The target is an Hpt domain-containing protein from a Myxococcales bacterium.

Target sequence: MYRQNPAIMRLRAAYWASLPRKLDSIEVHCLAARSTAESLIQAVREVGQVKGTAGTIGFPDVAEVMSRLEAALIAYSTGERSWTEIEEALATARITVTSPRSKRRS

Starting nanobody, numbered sequentially along the chain: QVQLVETGGGLVQPGGSLRLSCTASGFTISGRVLTWYRQAPGKQRELVAVIASTSNITNYTDSVRGRFTISRDNTKNMVYLQMNSLKPEDTAVYYCNVHRLNSWGQGTQVTVSS

In silico complex, binder last:
Amino acid sequence: MYRQNPAIMRLRAAYWASLPRKLDSIEVHCLAARSTAESLIQAVREVGQVKGTAGTIGFPDVAEVMSRLEAALIAYSTGERSWTEIEEALATARITVTSPRSKRRS
Amino acid sequence: QVQLVETGGGLVQPGGSLRLSCTASGFTISGRVLTWYRQAPGKQRELVAVIASTSNITNYTDSVRGRFTISRDNTKNMVYLQMNSLKPEDTAVYYCNVHRLNSWGQGTQVTVSS
Repeated sequence: MYRQNPAIMRLRAAYWASLPRKLDSIEVHCLAARSTAESLIQAVREVGQVKGTAGTIGFPDVAEVMSRLEAALIAYSTGERSWTEIEEALATARITVTSPRSKRRS
Repeated sequence: QVQLVETGGGLVQPGGSLRLSCTASGFTISGRVLTWYRQAPGKQRELVAVIASTSNITNYTDSVRGRFTISRDNTKNMVYLQMNSLKPEDTAVYYCNVHRLNSWGQGTQVTVSS
């Protein structure tokens, strides 16, 4: 008997496969955030959505890098931090969502 | 040798269209974020359009949204900007770029005037 529900395993796998595209959306909104406030708002919204879902569905490393990116965006919006910190957080997030997953525990 | 070459600019009447092309050489654009910027006389270079690294997700500055379309052809190593419903305010030198690249081309002049 398996320790994990096969439907939950398929849901997690599908979500993992969707992360590069979700990051692509976040990336273009972040890059436009210097030019338009609507893009900054959308970037914060999308980052928050991925942070919450990744934490719930069992990707705490993704939730952590999204939390860092969220903090950088908010600090940029208030003038407390520079654009460079957003770029660093984006690069870390890309590495995290493209890194090979460890073998599943049986 | 990393090189970006912009073409397709010219003089056009208000309401007209132009298609800009950008040829990249010395590296592949595949997997990279691609951008168009523009610079009007006396102004700082500003972002116009961006296309995501691994998909066709795009974003635009508000003044061009709905009128301009960025696209890419990874097999030809080219980036495009389709510009419709051109306005005098679009007059500028247009540059393509690859995100985090420290090199710029000469740009292509777009002039929208009666």

Every structure and binding effect described here is a computer prediction, not a measurement.

## Trial 1

In the binder's CDR2, Ala52 rests against the target's Asp24, and Ser55 hydrogen-bonds to that same residue. What do A52L and S55G do to the starting design, the first baseline?

The pair is predicted to be strongly deleterious. No reliable complex emerges, so the new contacts are unknown. Leucine may crowd a tight spot, while glycine has no hydroxyl to offer Asp24.

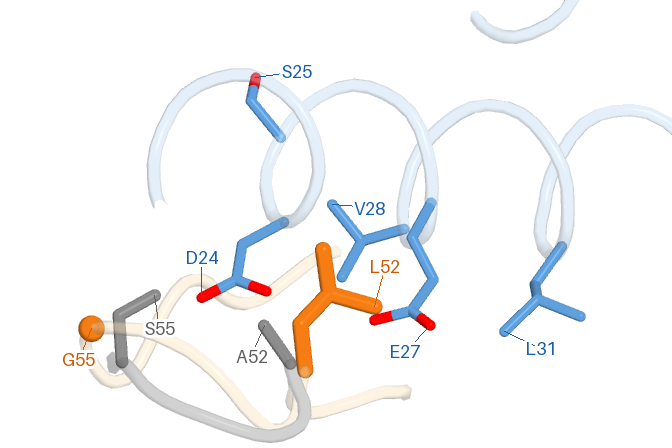
A52L and S55G laid onto the baseline's pose near target Asp24, Glu27 and Val28, with old side chains gray, new ones orange and target residues blue. Here and below, any dashes link polar atoms that lie close in one sampled model; the description keeps to bonds found in a majority of the models.

## Trial 2

Binder Thr54 also hydrogen-bonds to Asp24. Binder Asn59 lies against target Val28 and Ala32, with hydrogen bonds to Ser39 and the Val28 backbone. How do T54Y and N59G fare?

They are predicted to weaken binding greatly, leaving the binder's placement uncertain. Tyrosine probably holds its hydroxyl too far out to replace threonine's, and glycine removes a side chain that both packs and bonds.

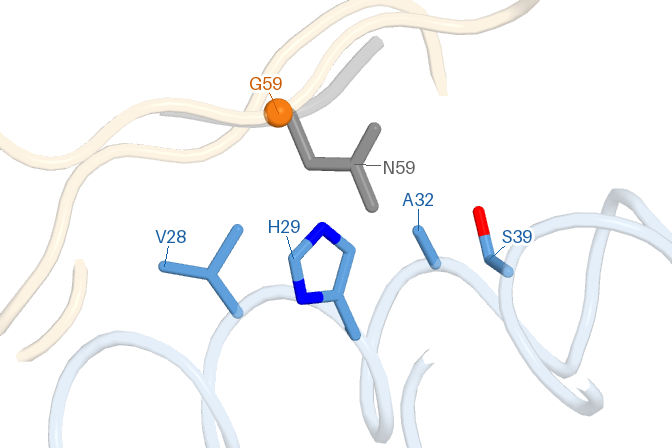
N59G beside target Val28, His29, Ala32 and Ser39.

## Trial 3

S55K replaces the serine bonded to target Asp24, and T58Q replaces a threonine that only grazes Val28. What follows?

The change is predicted to be highly damaging, and the model settles on no pose. Lysine could pair with an aspartate in principle, but may be too long for serine's close bond and could repel the target's Arg21.

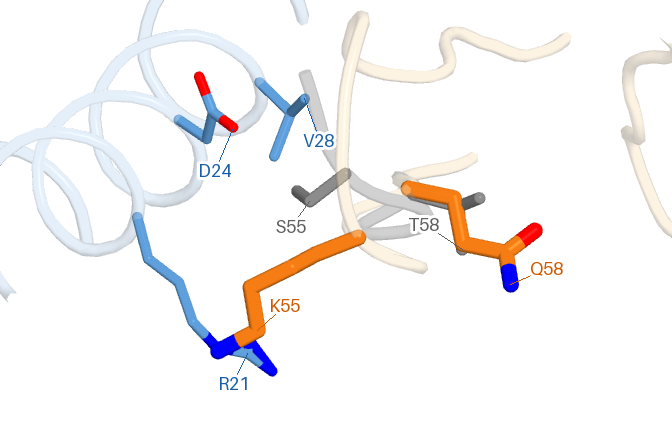
S55K and T58Q laid onto the baseline's pose near target Arg21, Asp24 and Val28.

## Trial 4

T58D puts a charge where the binder brushes target Val28, while N59G removes the side chain touching Val28, Ala32 and Ser39. What is the result?

Binding is predicted to weaken sharply, with no dependable structure. Both variants containing N59G fare badly, suggesting that position 59 needs a side chain, though neither tests it alone.

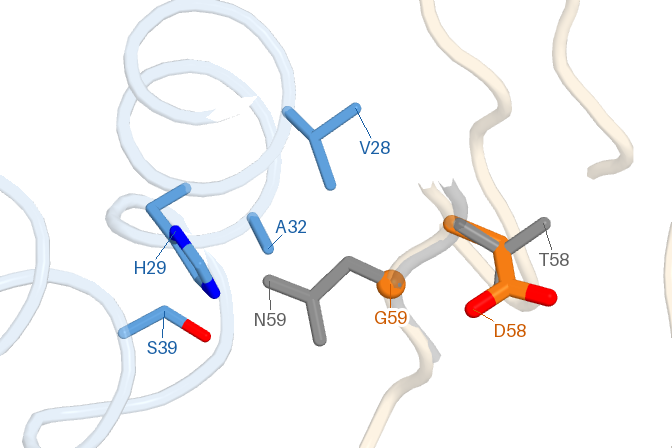
N59G and T58D with target Val28, His29, Ala32 and Ser39.

## Trial 5

Binder Ser53 hydrogen-bonds to target Asp24, Glu27 and Arg94, whereas Asn56 makes no lasting contact. What is the effect of S53M with N56D?

The pair is predicted to be beneficial and joins the baseline. Met53 trades the hydrogen bonds for packing against Arg94, and Asp56 forms a salt bridge with the target's Arg21. Giving an idle position a complementary charge may outweigh the lost bonds, but this trial cannot divide the credit.

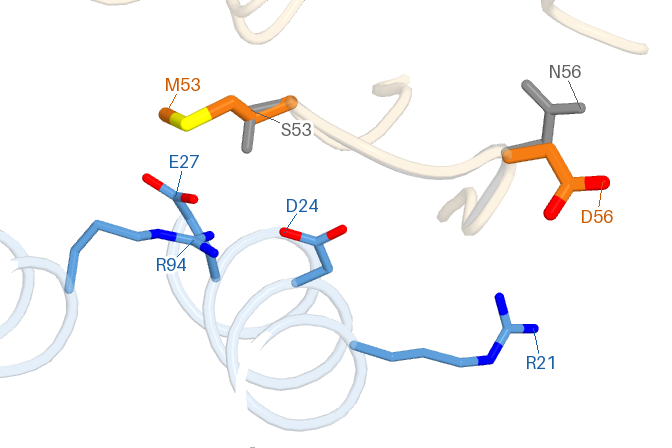
S53M and N56D among target Arg21, Asp24, Glu27 and Arg94.

## Trial 6

Binder Ile57 lies along a target helix, over Arg21, Asp24 and Ser25. In CDR3, His99 touches target Leu31 and hydrogen-bonds to Glu87. How do I57N and H99Y compare?

They are predicted to be severely deleterious, and no trustworthy pose remains. Asparagine probably covers the helix less well than branched, nonpolar isoleucine. Tyrosine's share of the loss is unclear.

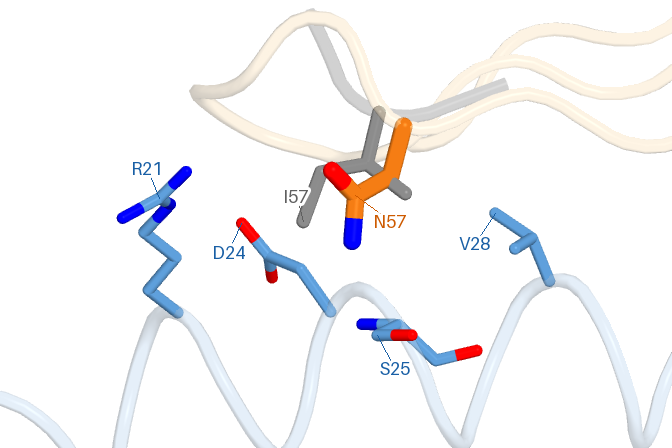
I57N near target Arg21, Asp24, Ser25 and Val28.

## Trial 7

A52S adds a hydroxyl to the alanine lying against target Asp24, and H99Q replaces the ring that contacts Leu31 and Glu87. What happens?

Predicted binding is much weaker, and the complex cannot be modelled with confidence. Even a hydroxyl may fit poorly at 52, or flexible glutamine may lack the packing surface of a ring.

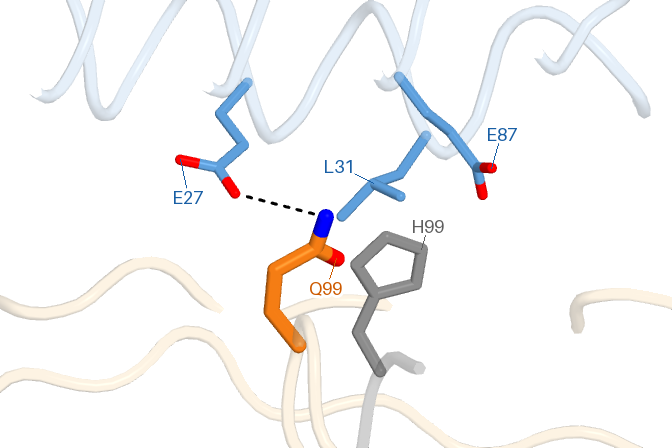
H99Q near target Glu27, Leu31 and Glu87.

## Trial 8

Binder Asn59 contacts target Val28, Ala32 and Ser39, while His99 contacts Leu31 and Glu87. What comes of N59W and H99F?

Together they are predicted to strengthen binding, and both are carried forward. Trp59 keeps the packing and the Ser39 hydrogen bond. Phe99 gives up the bond to Glu87 but nestles among target Glu27, Leu31, Trp83, Glu87 and Leu90. Binder Val33 also gains packing on Glu27, and Thr54 a backbone hydrogen bond with Asp24. The two rings probably bury more nonpolar surface, though neither is tested separately.

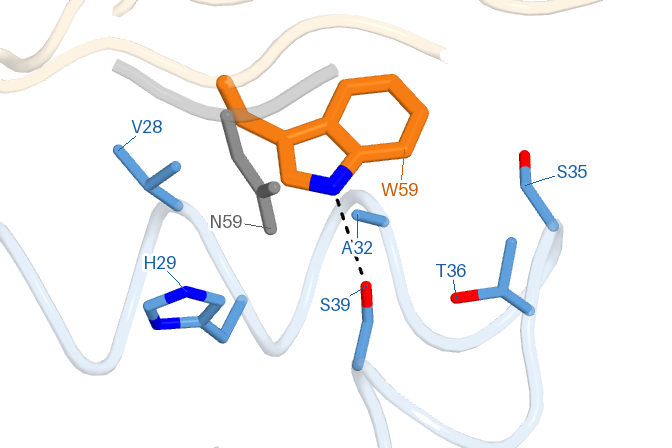
N59W with target Val28, Ala32, Ser35 and Ser39.

## Trial 9

Binder Met53 leans on target Arg94, and Arg100 in CDR3 forms a salt bridge with Glu87. How does the baseline respond to M53D and R100K?

The combination is predicted to be very damaging. Asp53 only skims Asp24, Lys100 hardly reaches Glu87 or Ala91, and binder Ser55 loses its bonds to Asp24. An acid beside the target's acidic patch may unsettle CDR2, and lysine keeps arginine's charge without its broad bonding group.

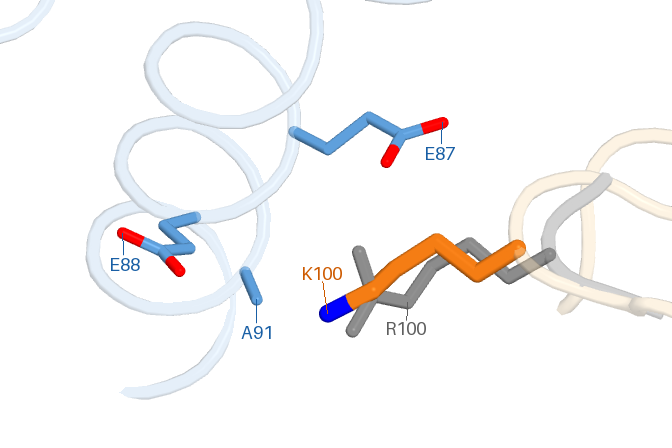
R100K near target Glu87, Glu88 and Ala91.

## Trial 10

Binder Ser55 bonds to target Asp24, Ile57 covers Arg21, Asp24 and Ser25, and Arg100 pairs with Glu87. What do S55N, I57L and R100K do?

These mutations are predicted to weaken binding substantially. Asn55 has no stable contact, Leu57 retains only Ser25, and Lys100 just brushes Glu87. Binder Phe99 also loses Trp83. Each swap preserves chemical class, so exact shape seems to matter.

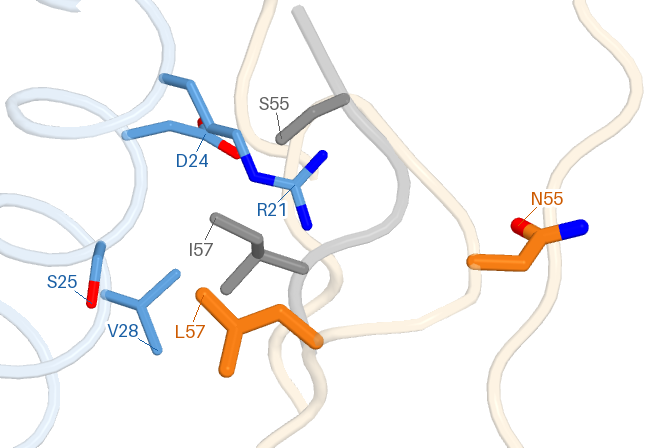
I57L and S55N near target Arg21, Asp24, Ser25 and Val28.

## Trial 11

Binder Thr54 and Ser55 both make backbone and side-chain hydrogen bonds with target Asp24, while Phe99 sits against Leu31, Trp83, Leu90 and their neighbors. How do T54P, S55F and F99W fare?

The trio is predicted to be strongly deleterious. Pro54 scarcely meets Asp24, Phe55 lies on Pro20 and Arg21, and Trp99 keeps phenylalanine's partners except Glu87. Binder residues 33, 52 and 53 lose contacts, although Val50 gains Leu31. Dismantling the Asp24 bonds is the likeliest cause, since proline has neither a hydroxyl nor a backbone NH.

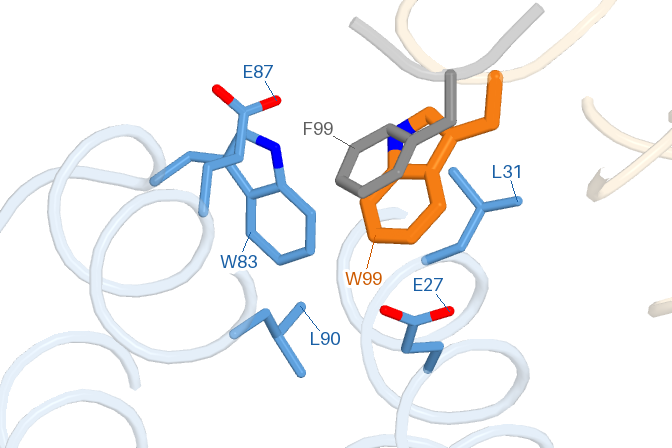
F99W among target Glu27, Leu31, Trp83, Glu87 and Leu90.

## Trial 12

Val33 in the binder's CDR1 presses against target Glu27, and Asn102 in CDR3 has no regular partner. What is the effect of V33A with N102G?

It is predicted to be neutral, so the baseline stands. Ala33 lightly touches Glu27 and Leu31, and Gly102 still has no partner. Binder Val50 gains Leu31 while Phe99 loses Trp83. Neither original side chain appears essential.

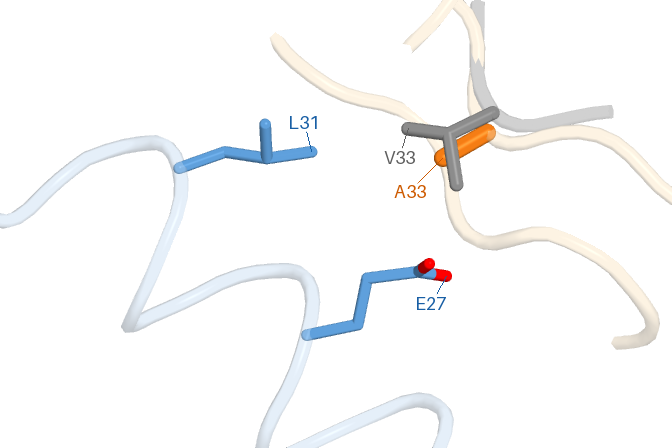
V33A beside target Glu27 and Leu31.

## Trial 13

T54R and S55K replace the binder's hydroxyls bonded to target Asp24, and F99R replaces the ring lodged between Glu27, Leu31 and Leu90. How does the added positive charge affect binding?

It is predicted to be damaging. Arg54 touches Pro20 and forms a salt bridge with Asp24, Arg99 forms one with Glu27, and Lys55 lies against Arg21. However, both new arginines approach the target's Arg94, and position 99 loses Leu31 and Trp83. Repulsion and lost packing probably outweigh the new ion pairs.

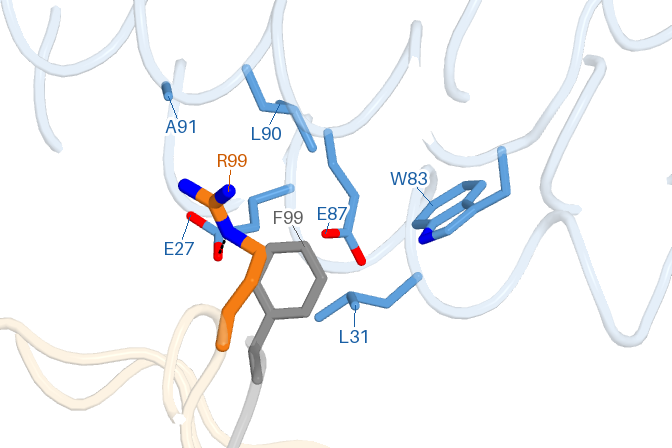
F99R among target Glu27, Leu31, Trp83, Glu87 and Leu90.

## Trial 14

Binder Ser55 bonds to target Asp24, and Trp59 covers Val28 and Ala32 while bonding to Ser39. What follows from S55N and W59Y?

A large loss of binding is predicted, with no credible pose. Asn55 lacks a steady contact in trial 10 and may again be responsible. Tyrosine might also struggle to combine tryptophan's packing with its hydrogen bond.

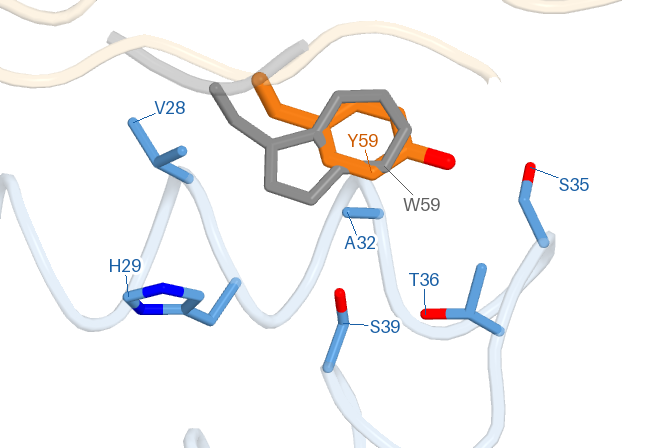
W59Y near target Val28, Ala32, Ser35 and Ser39.

## Trial 15

A52W and S55Y alter two small binder residues touching target Asp24, while W59M alters the contact with Val28, Ala32 and Ser39. What is the outcome?

The set is predicted to be highly deleterious and yields no convincing complex. Large rings may keep CDR2 from approaching the helix, and methionine cannot donate a side-chain hydrogen bond to Ser39.

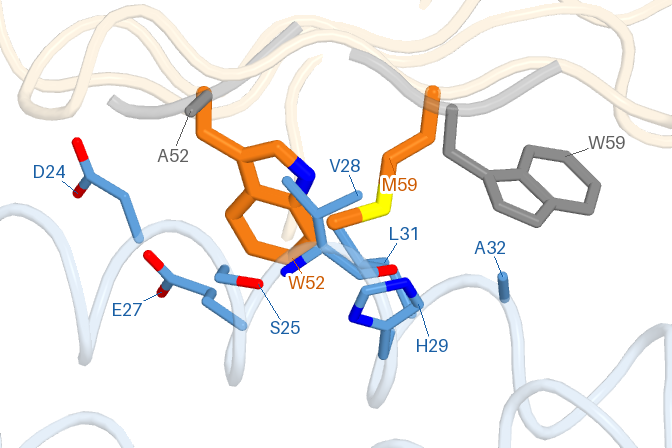
W59M and A52W laid onto the baseline's pose near target Asp24, Glu27, Val28 and Ala32.

## Trial 16

Binder Val33 touches target Glu27, Ile57 spans Arg21, Asp24 and Ser25, and Arg100 pairs with Glu87. How do V33L, I57Q and R100P compare with the baseline?

They are predicted to weaken binding. Leu33 keeps Glu27, but Gln57 contacts only Ser25, now with a hydrogen bond, and Pro100 has no steady partner. Binder Met53 loses Arg94 and Phe99 loses Glu27. The new bond seems a poor exchange for broad packing and a salt bridge.

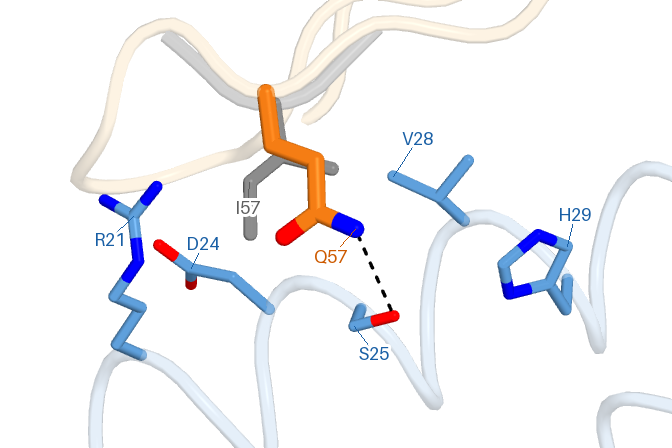
I57Q near target Arg21, Asp24, Ser25 and Val28.

## Trial 17

In CDR2, Val50 sits on target Val28, and Ile57 on Arg21, Asp24 and Ser25. What do V50T and I57V do?

The pair is predicted to be deleterious. Thr50 still meets Val28, and Val57 reaches Arg21, Ser25 and Val28. Binder Ser55 gains some packing, but Leu47 loses Ala32, Met53 loses Arg94, and Thr54 loses its backbone bond with Asp24. Trimming nonpolar surface may shift how the whole binder sits.

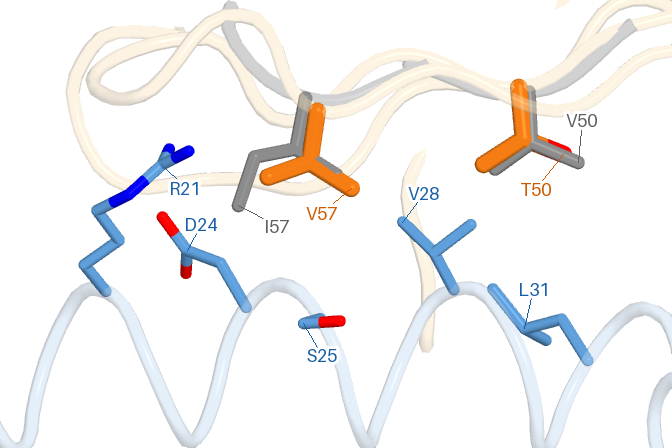
I57V and V50T with target Arg21, Asp24, Ser25, Val28 and Leu31.

## Trial 18

Binder Val33 contacts target Glu27, Met53 rests on Arg94, and Asn102 has no steady contact. What comes of V33A, M53S and N102G together?

They are predicted to be advantageous, and all three enter the baseline. Ser53 makes backbone and side-chain hydrogen bonds with Glu27, Ala33 packs against that residue, and Gly102 remains unengaged. Binder Val50 gains Leu31 and Arg100 gains Ala91, while Phe99 loses Glu27.

Because V33A and N102G are predicted to be neutral in trial 12, the return to serine accounts for the gain in this background, probably through its bonds to Glu27. That also hints that N56D drives the gain in trial 5.

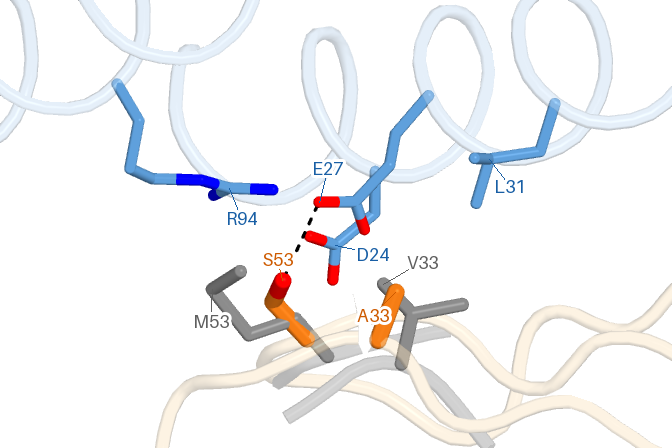
M53S and V33A near target Asp24, Glu27, Leu31 and Arg94.

## What the target wants

The best design is that of trial 18, which differs from the start by V33A, N56D, N59W, H99F and N102G. It is predicted to bind far better, with a confidently modelled interface.

Final sequence: QVQLVETGGGLVQPGGSLRLSCTASGFTISGRALTWYRQAPGKQRELVAVIASTSDITWYTDSVRGRFTISRDNTKNMVYLQMNSLKPEDTAVYYCNVFRLGSWGQGTQVTVSS

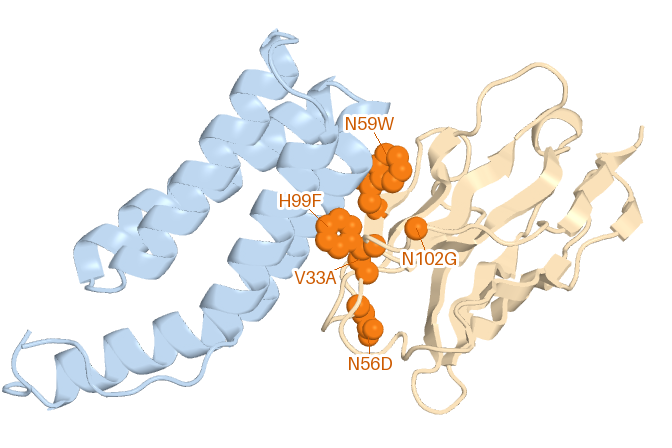
The whole final complex, with the target pale blue, the binder pale orange and side chains that differ from the start as orange spheres.

The predictions favor a compact CDR2 against the target's acidic helix face: alanine at 52 and small hydroxyl side chains at 53, 54 and 55, bonding to Glu27 and Asp24. Aspartate at 56 may help, although its salt bridge to Arg21 is not among the final design's contacts.

They also favor well-fitted nonpolar packing. Binder Leu47, Val50 and Ile57 cover the helix from Arg21 to Ala32, Trp59 lies over Val28, Ala32 and Ser35 while bonding to Ser39, and Phe99 meets Leu31, Glu87 and Leu90. Arginine remains the choice at 100, where it ends up against Ala91. Positions 33 and 102 tolerate smaller residues.

The predictions disfavor bulk at 52, 54 or 55, an acid at 53, glycine at 59, replacement of Ile57, and positive charge near the target's Arg94. Since these mutations all come in combinations, the overall pattern is firmer than the verdict on any one.